# Mutations in a minibinder for an Aneurinibacillus DnaA N-terminal domain-containing protein

Target sequence: MDTIWQETMNRLQKKMSGPSFETWIKGLTLQSFDEANNRMIIGAENEFTRQWIETRMKDLLEDTLFEVAGERYVLAFTVTVKDYLRYSMEQLPPKVDMREENDRASRELMEQVLAEMQSLNQRLDRVETQLLDIKNDIKKIASPTKIPRPVK

Starting binder, 80 residues: SSIAVLKKLLAILGDEEEPAEIQKKKVDQTLEDLYPATQAEKDPKKKASMEFDANLLLKIGDLIIPSIEKMDRIKIIINN

Computed backbone of the complex, before any changes:
């Protein structure tokens, strides 16, 4: 299994730019392998990388493993925890940056863009639901049923 | 800087003529440029700020295609 992993990493290094491989792939580790189910648990250095690999590079990794081993593996991704403890214990807060206000304002605008897009998504869900409800009500009216006679 | 990330994001989202898939690819390319810089940063306060901005951009990018797909489904409902 370690030979398959090493060759897979070598192939990915050739398929990707050097910076992209260094950023996303080089830090990945094979945490465990369940031979009975062909299941690999792959460790990423942090949650950002784990999410990026799972959503954007999972197919590339699965396909490259298939090229090397001839078998399809079920991949799961996790985060190693050791850097969290080291980071928390070794960091001292720097002095306040005099430009911090500009960065904070820009960050707050990006947070507002995210909040507005989330709100838009929720409102679109509600509109879709309401339109489907209206369409179903129109169907009930148009269905062939006994039409009440008009009262003069 | 947060300003540079914001400007790039607004330029991507403001191109209303581009398909959502292309806007998403541009956000992903921006992250491909941004995230290595956050990992190389040695100042822990600046690094944390850059990582926070990268996470915001990642989440915003993940909403682009679902938003357009919902709008398209609504258009189909209205037209049928």
């Amino acid at each position: 299994m370690d030979t398959i992993w090493q060759e897979t990493m070598n192939r990915l290094q050739k398929k990707m730019s050097g910076p992209s491989f260094e950023t996303w792939i080089k830090g990945l580790t094979l945490q465990s392998f369940d031979e009975a189910n062909n299941r690999m648990i792959i460790g990423a250095e942090n949650e950002f990388t784990r999410q990026w690999i799972e959503t954007r590079m999972k197919d590339l990794l699965e396909d490259t493993l298939f090229e090397v081993a001839g078998e399809r593996y079920v991949l799961a991704f996790t985060v190693t925890v050791k850097d969290y403890l080291r980071y928390s214990m070794e960091q001292l807060p720097p002095k306040v940056d005099m430009r911090e206000e500009n960065d904070r304002a820009s960050r707050e605008l990006m947070e507002q863009v995210l909040a507005e897009m989330q709100s838009l998504n929720q409102r679109l869900d509600r509109v879709e639901t309401q339109l489907l409800d209206i369409k179903n009500d129109i169907k009930k009216i148009a269905s062939p049923t006994k039409i009440p006679r008009p009262v003069k | 800087s947060s300003i540079a990330v914001l400007k790039k994001l607004l330029a991507i989202l403001g191109d209303e003529e581009e398909p959502a898939e292309i806007q998403k690819k541009k956000v992903d390319q921006t992250l491909e440029d941004l995230y290595p810089a956050t990992q190389a940063e040695k100042d822990p306060k600046k690094k944390a700020s850059m990582e926070f901005d990268a996470n915001l951009l990642l989440k915003i990018g993940d909403l682009i295609i679902p938003s357009i797909e919902k709008m398209d489904r609504i258009k189909i409902i209205i037209n049928n």

The site on this DnaA N-terminal domain-containing protein has two main parts. Binder helix 2 and part of helix 3 cover an aromatic patch of target Trp24, Phe48 and Trp52, bordered by Arg56. Helix 3 also follows the target's helical stretch from Arg107 to Leu132, near whose beginning helix 1 rests. All structures and outcomes described here are computed, not measured.

## The aromatic patch and the binder's C-terminus

The Ala54→Ile + Ile77→Leu mutant is predicted to bind much less strongly than the starting design. Originally, Ala54 lies against target Phe48, and Ile77 against target Leu131 and Leu132. The mutant cannot be placed reliably, so its contacts offer no explanation.

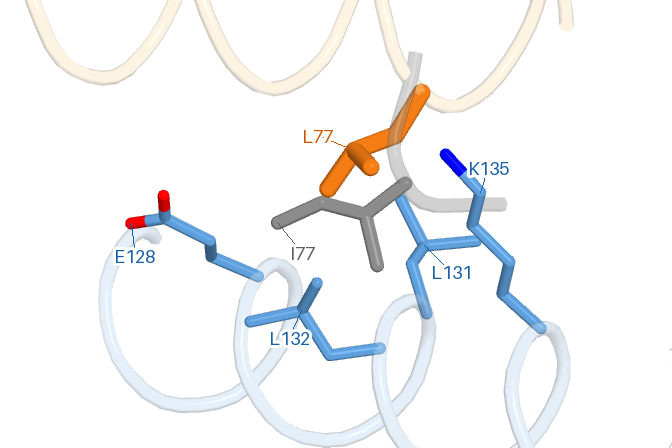
Ile77→Leu near target Leu131 and Leu132, with the old side chain gray, the new one orange and target residues blue. The close-ups each come from a single predicted structure, whose polar contacts are dashed; the discussion ignores those that don't recur across predictions.

Judged against the starting design, Tyr35→Met has a looser predicted hold. Tyr35 touches target Thr23, Trp24 and Phe48 and hydrogen-bonds to Asn46. Methionine instead meets target Val81 and Tyr84 as the binder shifts, suggesting that the ring and its hydroxyl anchor helix 2.

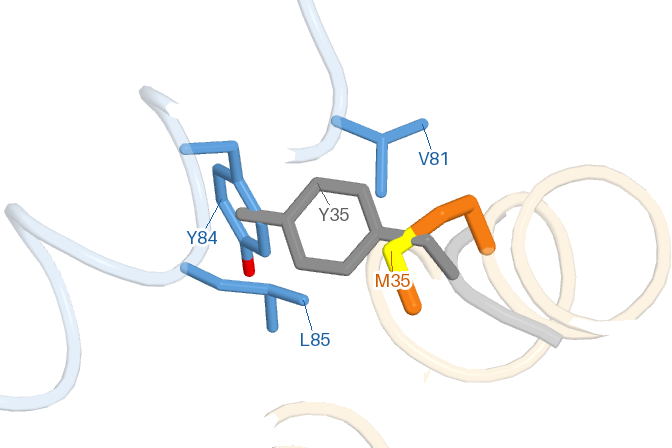
Tyr35→Met near target Val81 and Tyr84, with the old binder overlaid on the new pose.

Asn80→Asp is predicted to preserve affinity. The terminal asparagine only grazes target Lys135, whereas aspartate forms a salt bridge with it. An ion pair at a flexible chain end may be worth little, and the starting design is kept.

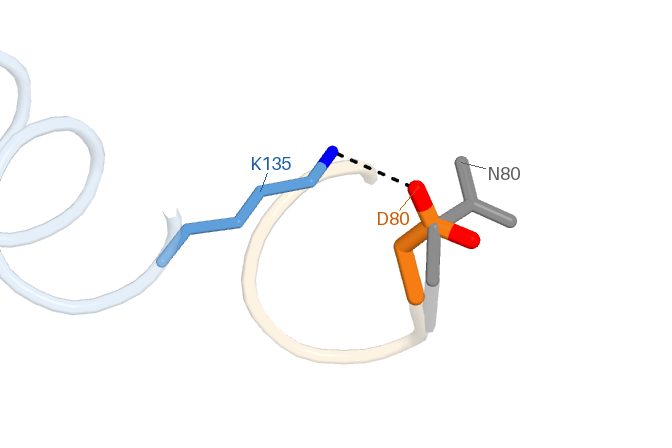
Asn80→Asp beside target Lys135.

## Along the target's helical stretch

The Phe52→Val + Ile60→Tyr mutant is expected to bind less strongly than the starting design. Valine retains Phe52's contact with target Arg107 but loses Glu111. Tyrosine keeps Ile60's contacts with target Val113, Leu114 and Met117 and adds backbone hydrogen bonds, while helix 1 loses some packing. The cost cannot be assigned to either mutation.

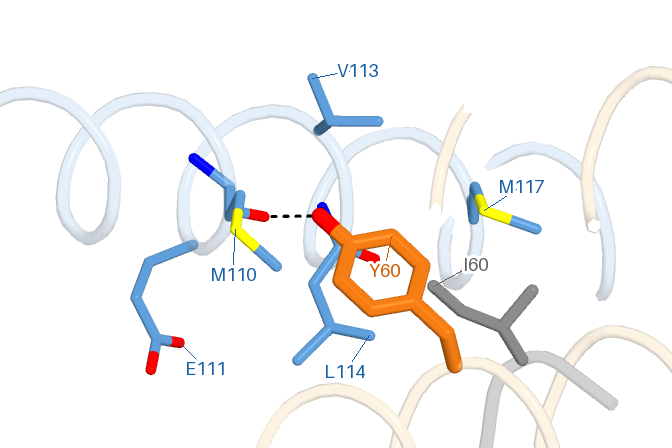
Ile60→Tyr among target Met110, Val113, Leu114 and Met117.

Ala54→Thr + Lys70→Leu also has a looser modelled hold. Threonine, like alanine, touches target Phe48. Leucine stays against target Asn121 and Asp125 but cannot make lysine's hydrogen bond and salt bridge to them. That loss, or branching at binder position 54, could be responsible.

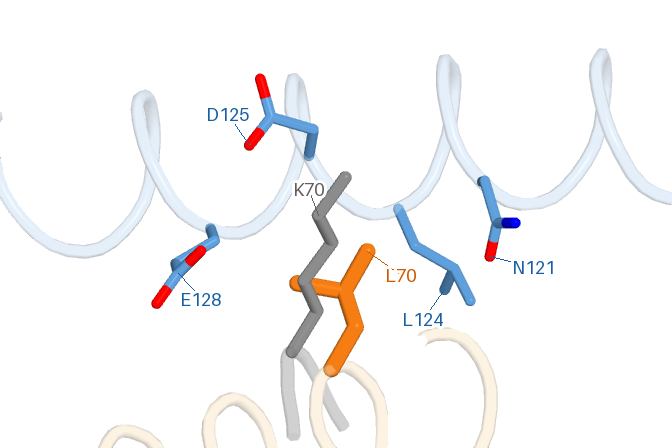
Lys70→Leu near target Asn121, Asp125 and Glu128.

Leu6→Pro + Phe52→His is predicted to leave affinity about unchanged. Proline gives up Leu6's packing against target Ser106, Leu109 and Met110. Histidine remains against target Arg107 and hydrogen-bonds to Glu111, perhaps compensating. The starting design remains the best design so far.

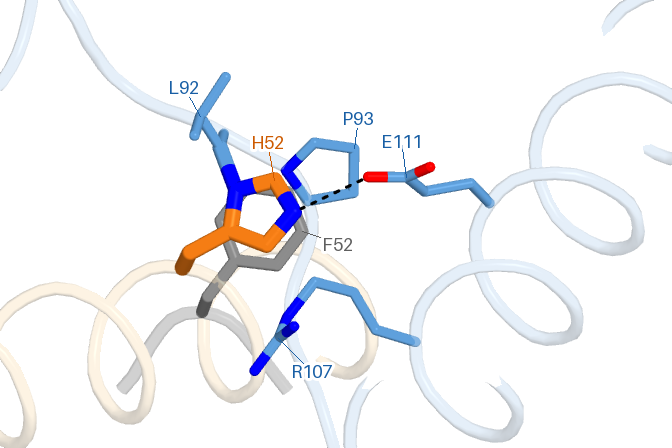
Phe52→His near target Arg107 and Glu111.

## Off the contact surface

The Leu34→Ala mutant is predicted to bind more strongly and becomes the best design so far. Neither side chain at this helix 2 position consistently touches the target, so the effect appears indirect. Helix 1 contacts rearrange, with binder Ser2 reaching target Met110 and binder Leu6 reaching target Val113, although this need not be the cause.

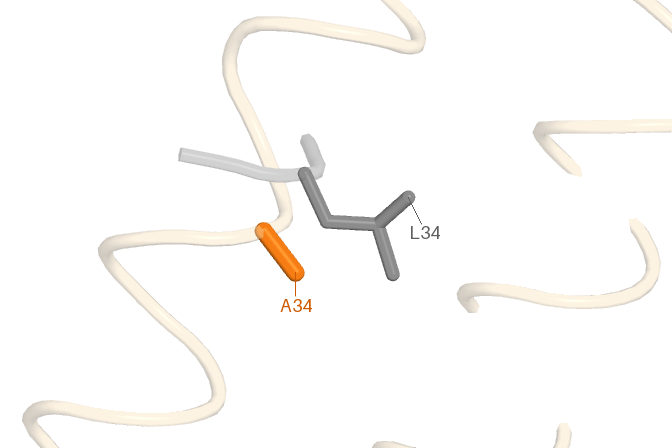
Leu34→Ala, with no target residue close enough to be drawn.

## Charged and nonpolar contacts of helix 3

Judged against the Ala34 design, Leu6→Asn + Lys70→Glu has a far looser predicted hold. Asparagine exchanges Leu6's contacts with target Leu109 and Val113 for Met110. Glutamate replaces the salt bridge to target Asp125 with a negative charge beside both Asp125 and Glu128. Repulsion is a plausible contributor, though it is not tested alone.

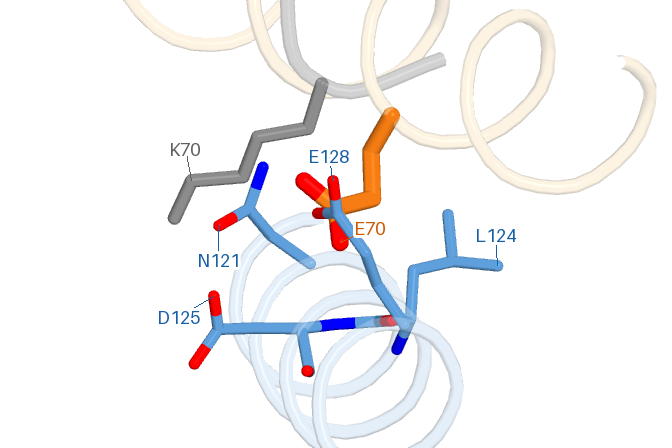
Lys70→Glu near target Asp125 and Glu128.

Ser49→Pro + Glu51→Leu is predicted to reduce affinity sharply. Ser49 hydrogen-bonds to target Arg107, while Glu51 sits near the like-charged target Glu90. No dependable binding position emerges for the mutant. Proline may disrupt helix 3, outweighing any relief of repulsion.

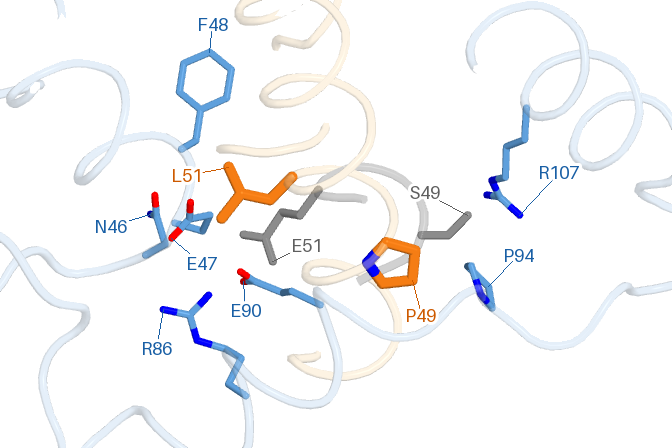
Ser49→Pro + Glu51→Leu overlaid on the earlier design's pose, near target Glu90 and Arg107.

The Ile60→Lys + Ile74→Val mutant is expected to bind much less strongly. Ile60 lies against target Met110, Val113 and Leu114, and Ile74 against target Leu124, Val127 and Glu128. The mutant's placement is uncertain, but a charge among nonpolar side chains could be costly, and valine offers less surface for packing.

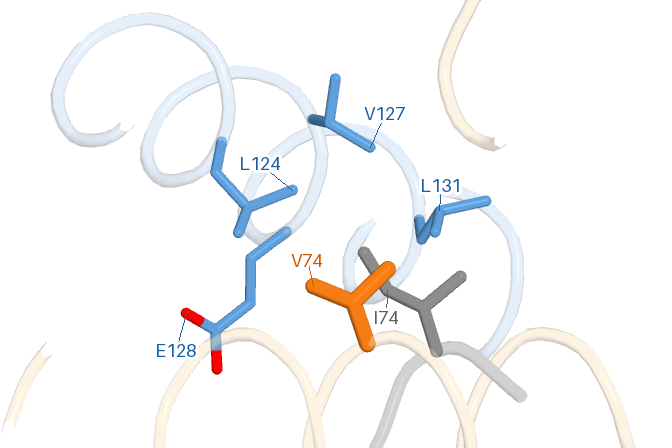
Ile74→Val near target Leu124, Val127 and Leu131.

## Around target Trp52, Arg56 and Leu131

Against the best design so far, Asp28→Phe + Lys59→Gln has a looser computed hold. Asp28 touches target Trp52 and forms a salt bridge with Arg56, whereas phenylalanine makes no lasting contact. Glutamine engages target Leu114, which lysine only brushes. The binder shifts, and its Asp62 also loses a salt bridge to target Arg56.

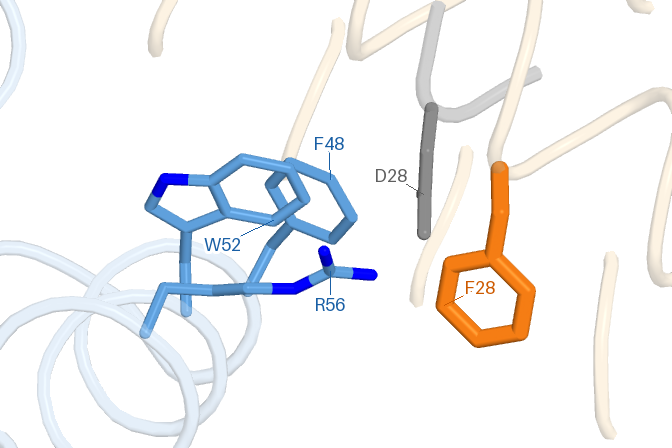
Asp28→Phe near target Phe48, Trp52 and Arg56.

Glu32→Asn + Ile64→Thr is predicted to reduce affinity. Glu32 rests on target Trp24 and Trp52, and asparagine finds different hydrogen bonds in a shifted pose. Threonine nearly loses Ile64's contact with target Met117. Binder Asp28 and Tyr35 also lose some packing, which the new bonds apparently fail to offset.

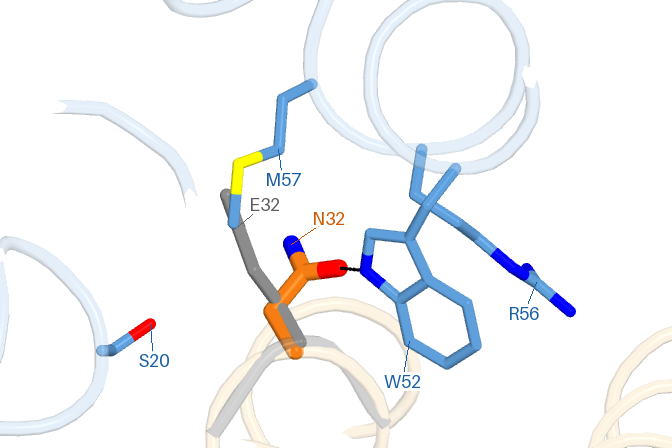
Glu32→Asn near target Ser20, Trp52 and Met57, with the old binder overlaid on the new pose.

Ile77→Leu alone is expected to bind about as strongly as the Ala34 design, which is kept. Both side chains contact target Leu131 and Leu132. This tolerance points to Ala54→Ile as the likelier problem in the first mutant, although the backgrounds differ at binder position 34.

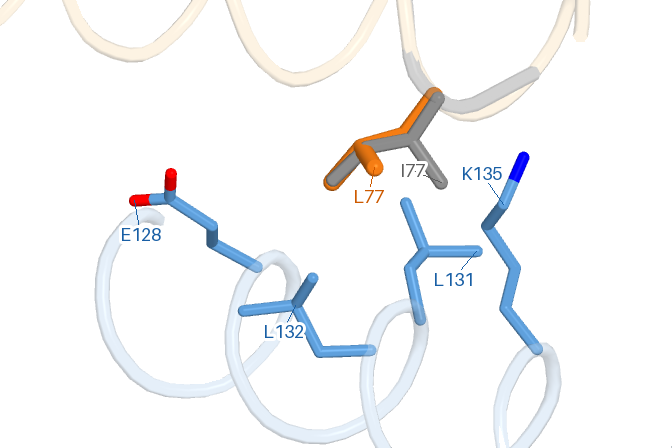
Ile77→Leu beside target Leu131 and Leu132.

The predicted hold of Asp62→Gln + Ser67→Tyr is far looser than that of the best design so far. Glutamine loses Asp62's salt bridge to target Arg56 and hydrogen bond to Gln51. Tyrosine gives up serine's side-chain bond to target Asn121 and lies against Met117, Leu120 and Leu124. Lost charge pairing, added bulk or both may be responsible.

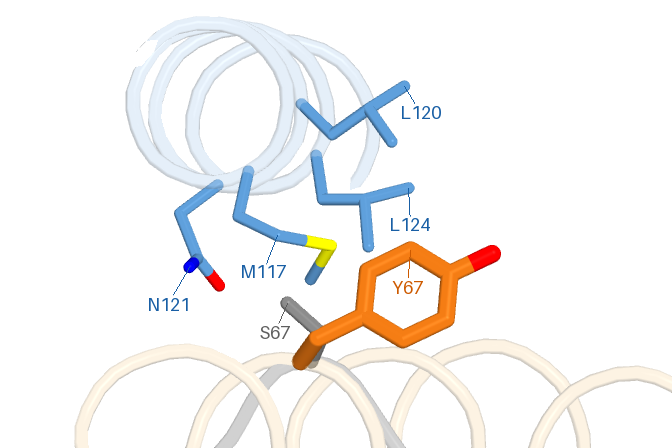
Ser67→Tyr among target Met117, Leu120, Asn121 and Leu124.

Asp28→Leu is predicted to reduce affinity. Leucine scarcely reaches target Trp52 and cannot form the salt bridge to Arg56, and binder Asp62 loses its bond to target Gln51. Together with the phenylalanine result, this suggests that the position suits an acid better than a hydrophobic group.

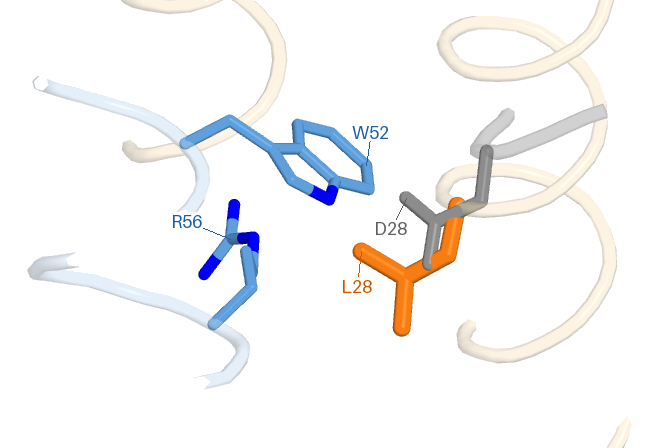
Asp28→Leu near target Trp52 and Arg56.

## Around target Thr23, Trp24 and Asn121

The Pro36→His + Ser67→Ala mutant is predicted to bind much more strongly and replaces the Ala34 design as the best design so far. Histidine reaches target Thr23, which Pro36 no longer touches consistently in that design. Alanine keeps the backbone hydrogen bond to target Asn121 while losing serine's side-chain bond. Both replacements are more helix-friendly, which may help, but neither is tested alone.

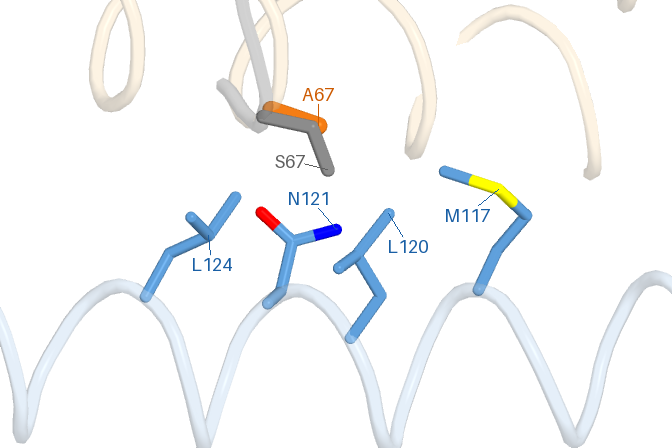
Ser67→Ala near target Met117, Leu120, Asn121 and Leu124.

Judged against that design, Leu6→Ala + Glu32→His has a far looser modelled hold. Leu6 touches target Leu109 and Val113, and Glu32 touches target Trp24, but neither replacement maintains a contact. Binder Asp28, His36 and Ala54 also lose packing, suggesting a wider loosening around the aromatic patch.

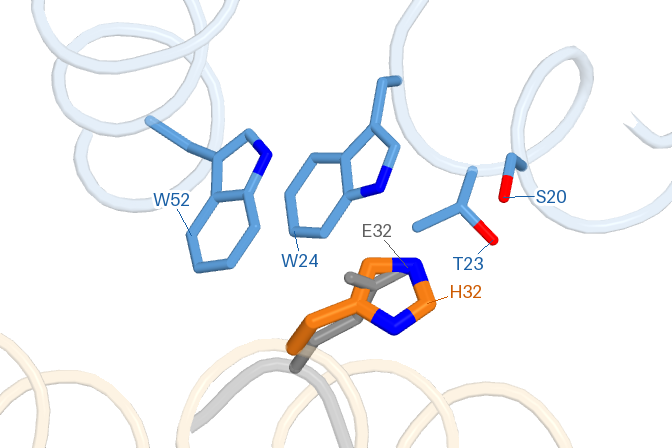
Glu32→His near target Thr23, Trp24 and Trp52.

## What the target wants from a binder

The best design overall carries Leu34→Ala + Pro36→His + Ser67→Ala. It has a confidently modelled interface and is predicted to bind far more strongly than the starting design.

Final sequence: SSIAVLKKLLAILGDEEEPAEIQKKKVDQTLEDAYHATQAEKDPKKKASMEFDANLLLKIGDLIIPAIEKMDRIKIIINN

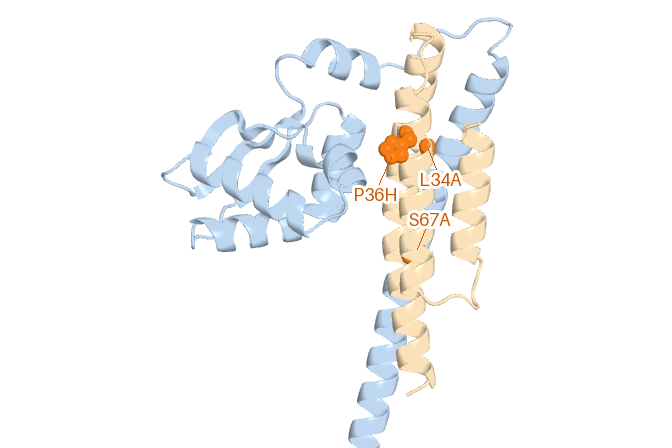
The final complex, with the target pale blue, the binder pale orange and side chains that differ from the start as orange spheres.

At the aromatic patch, the predictions favor binder Tyr35 for its ring and hydroxyl, and an acid at position 28 facing target Arg56. Paired mutations give weaker support for keeping Asp62, Glu32 and a small residue at position 54, against target Phe48.

Along the helical stretch, the favored design presents nonpolar Ile60, Ile74 and isoleucine or leucine at position 77, with a positive Lys70 opposite target Asp125. The predictions also favor Ala34 off the contact surface, and His36 and Ala67 together. Binder Leu6 contributes packing, but its importance is unresolved because one mutant tolerates proline there.

The predictions argue against methionine at binder position 35 and hydrophobic groups at 28. With less certainty, because each comes paired with another mutation, they disfavor proline at 49, branching at 54, lysine or tyrosine at 60, bulk at 67 and a negative charge at 70.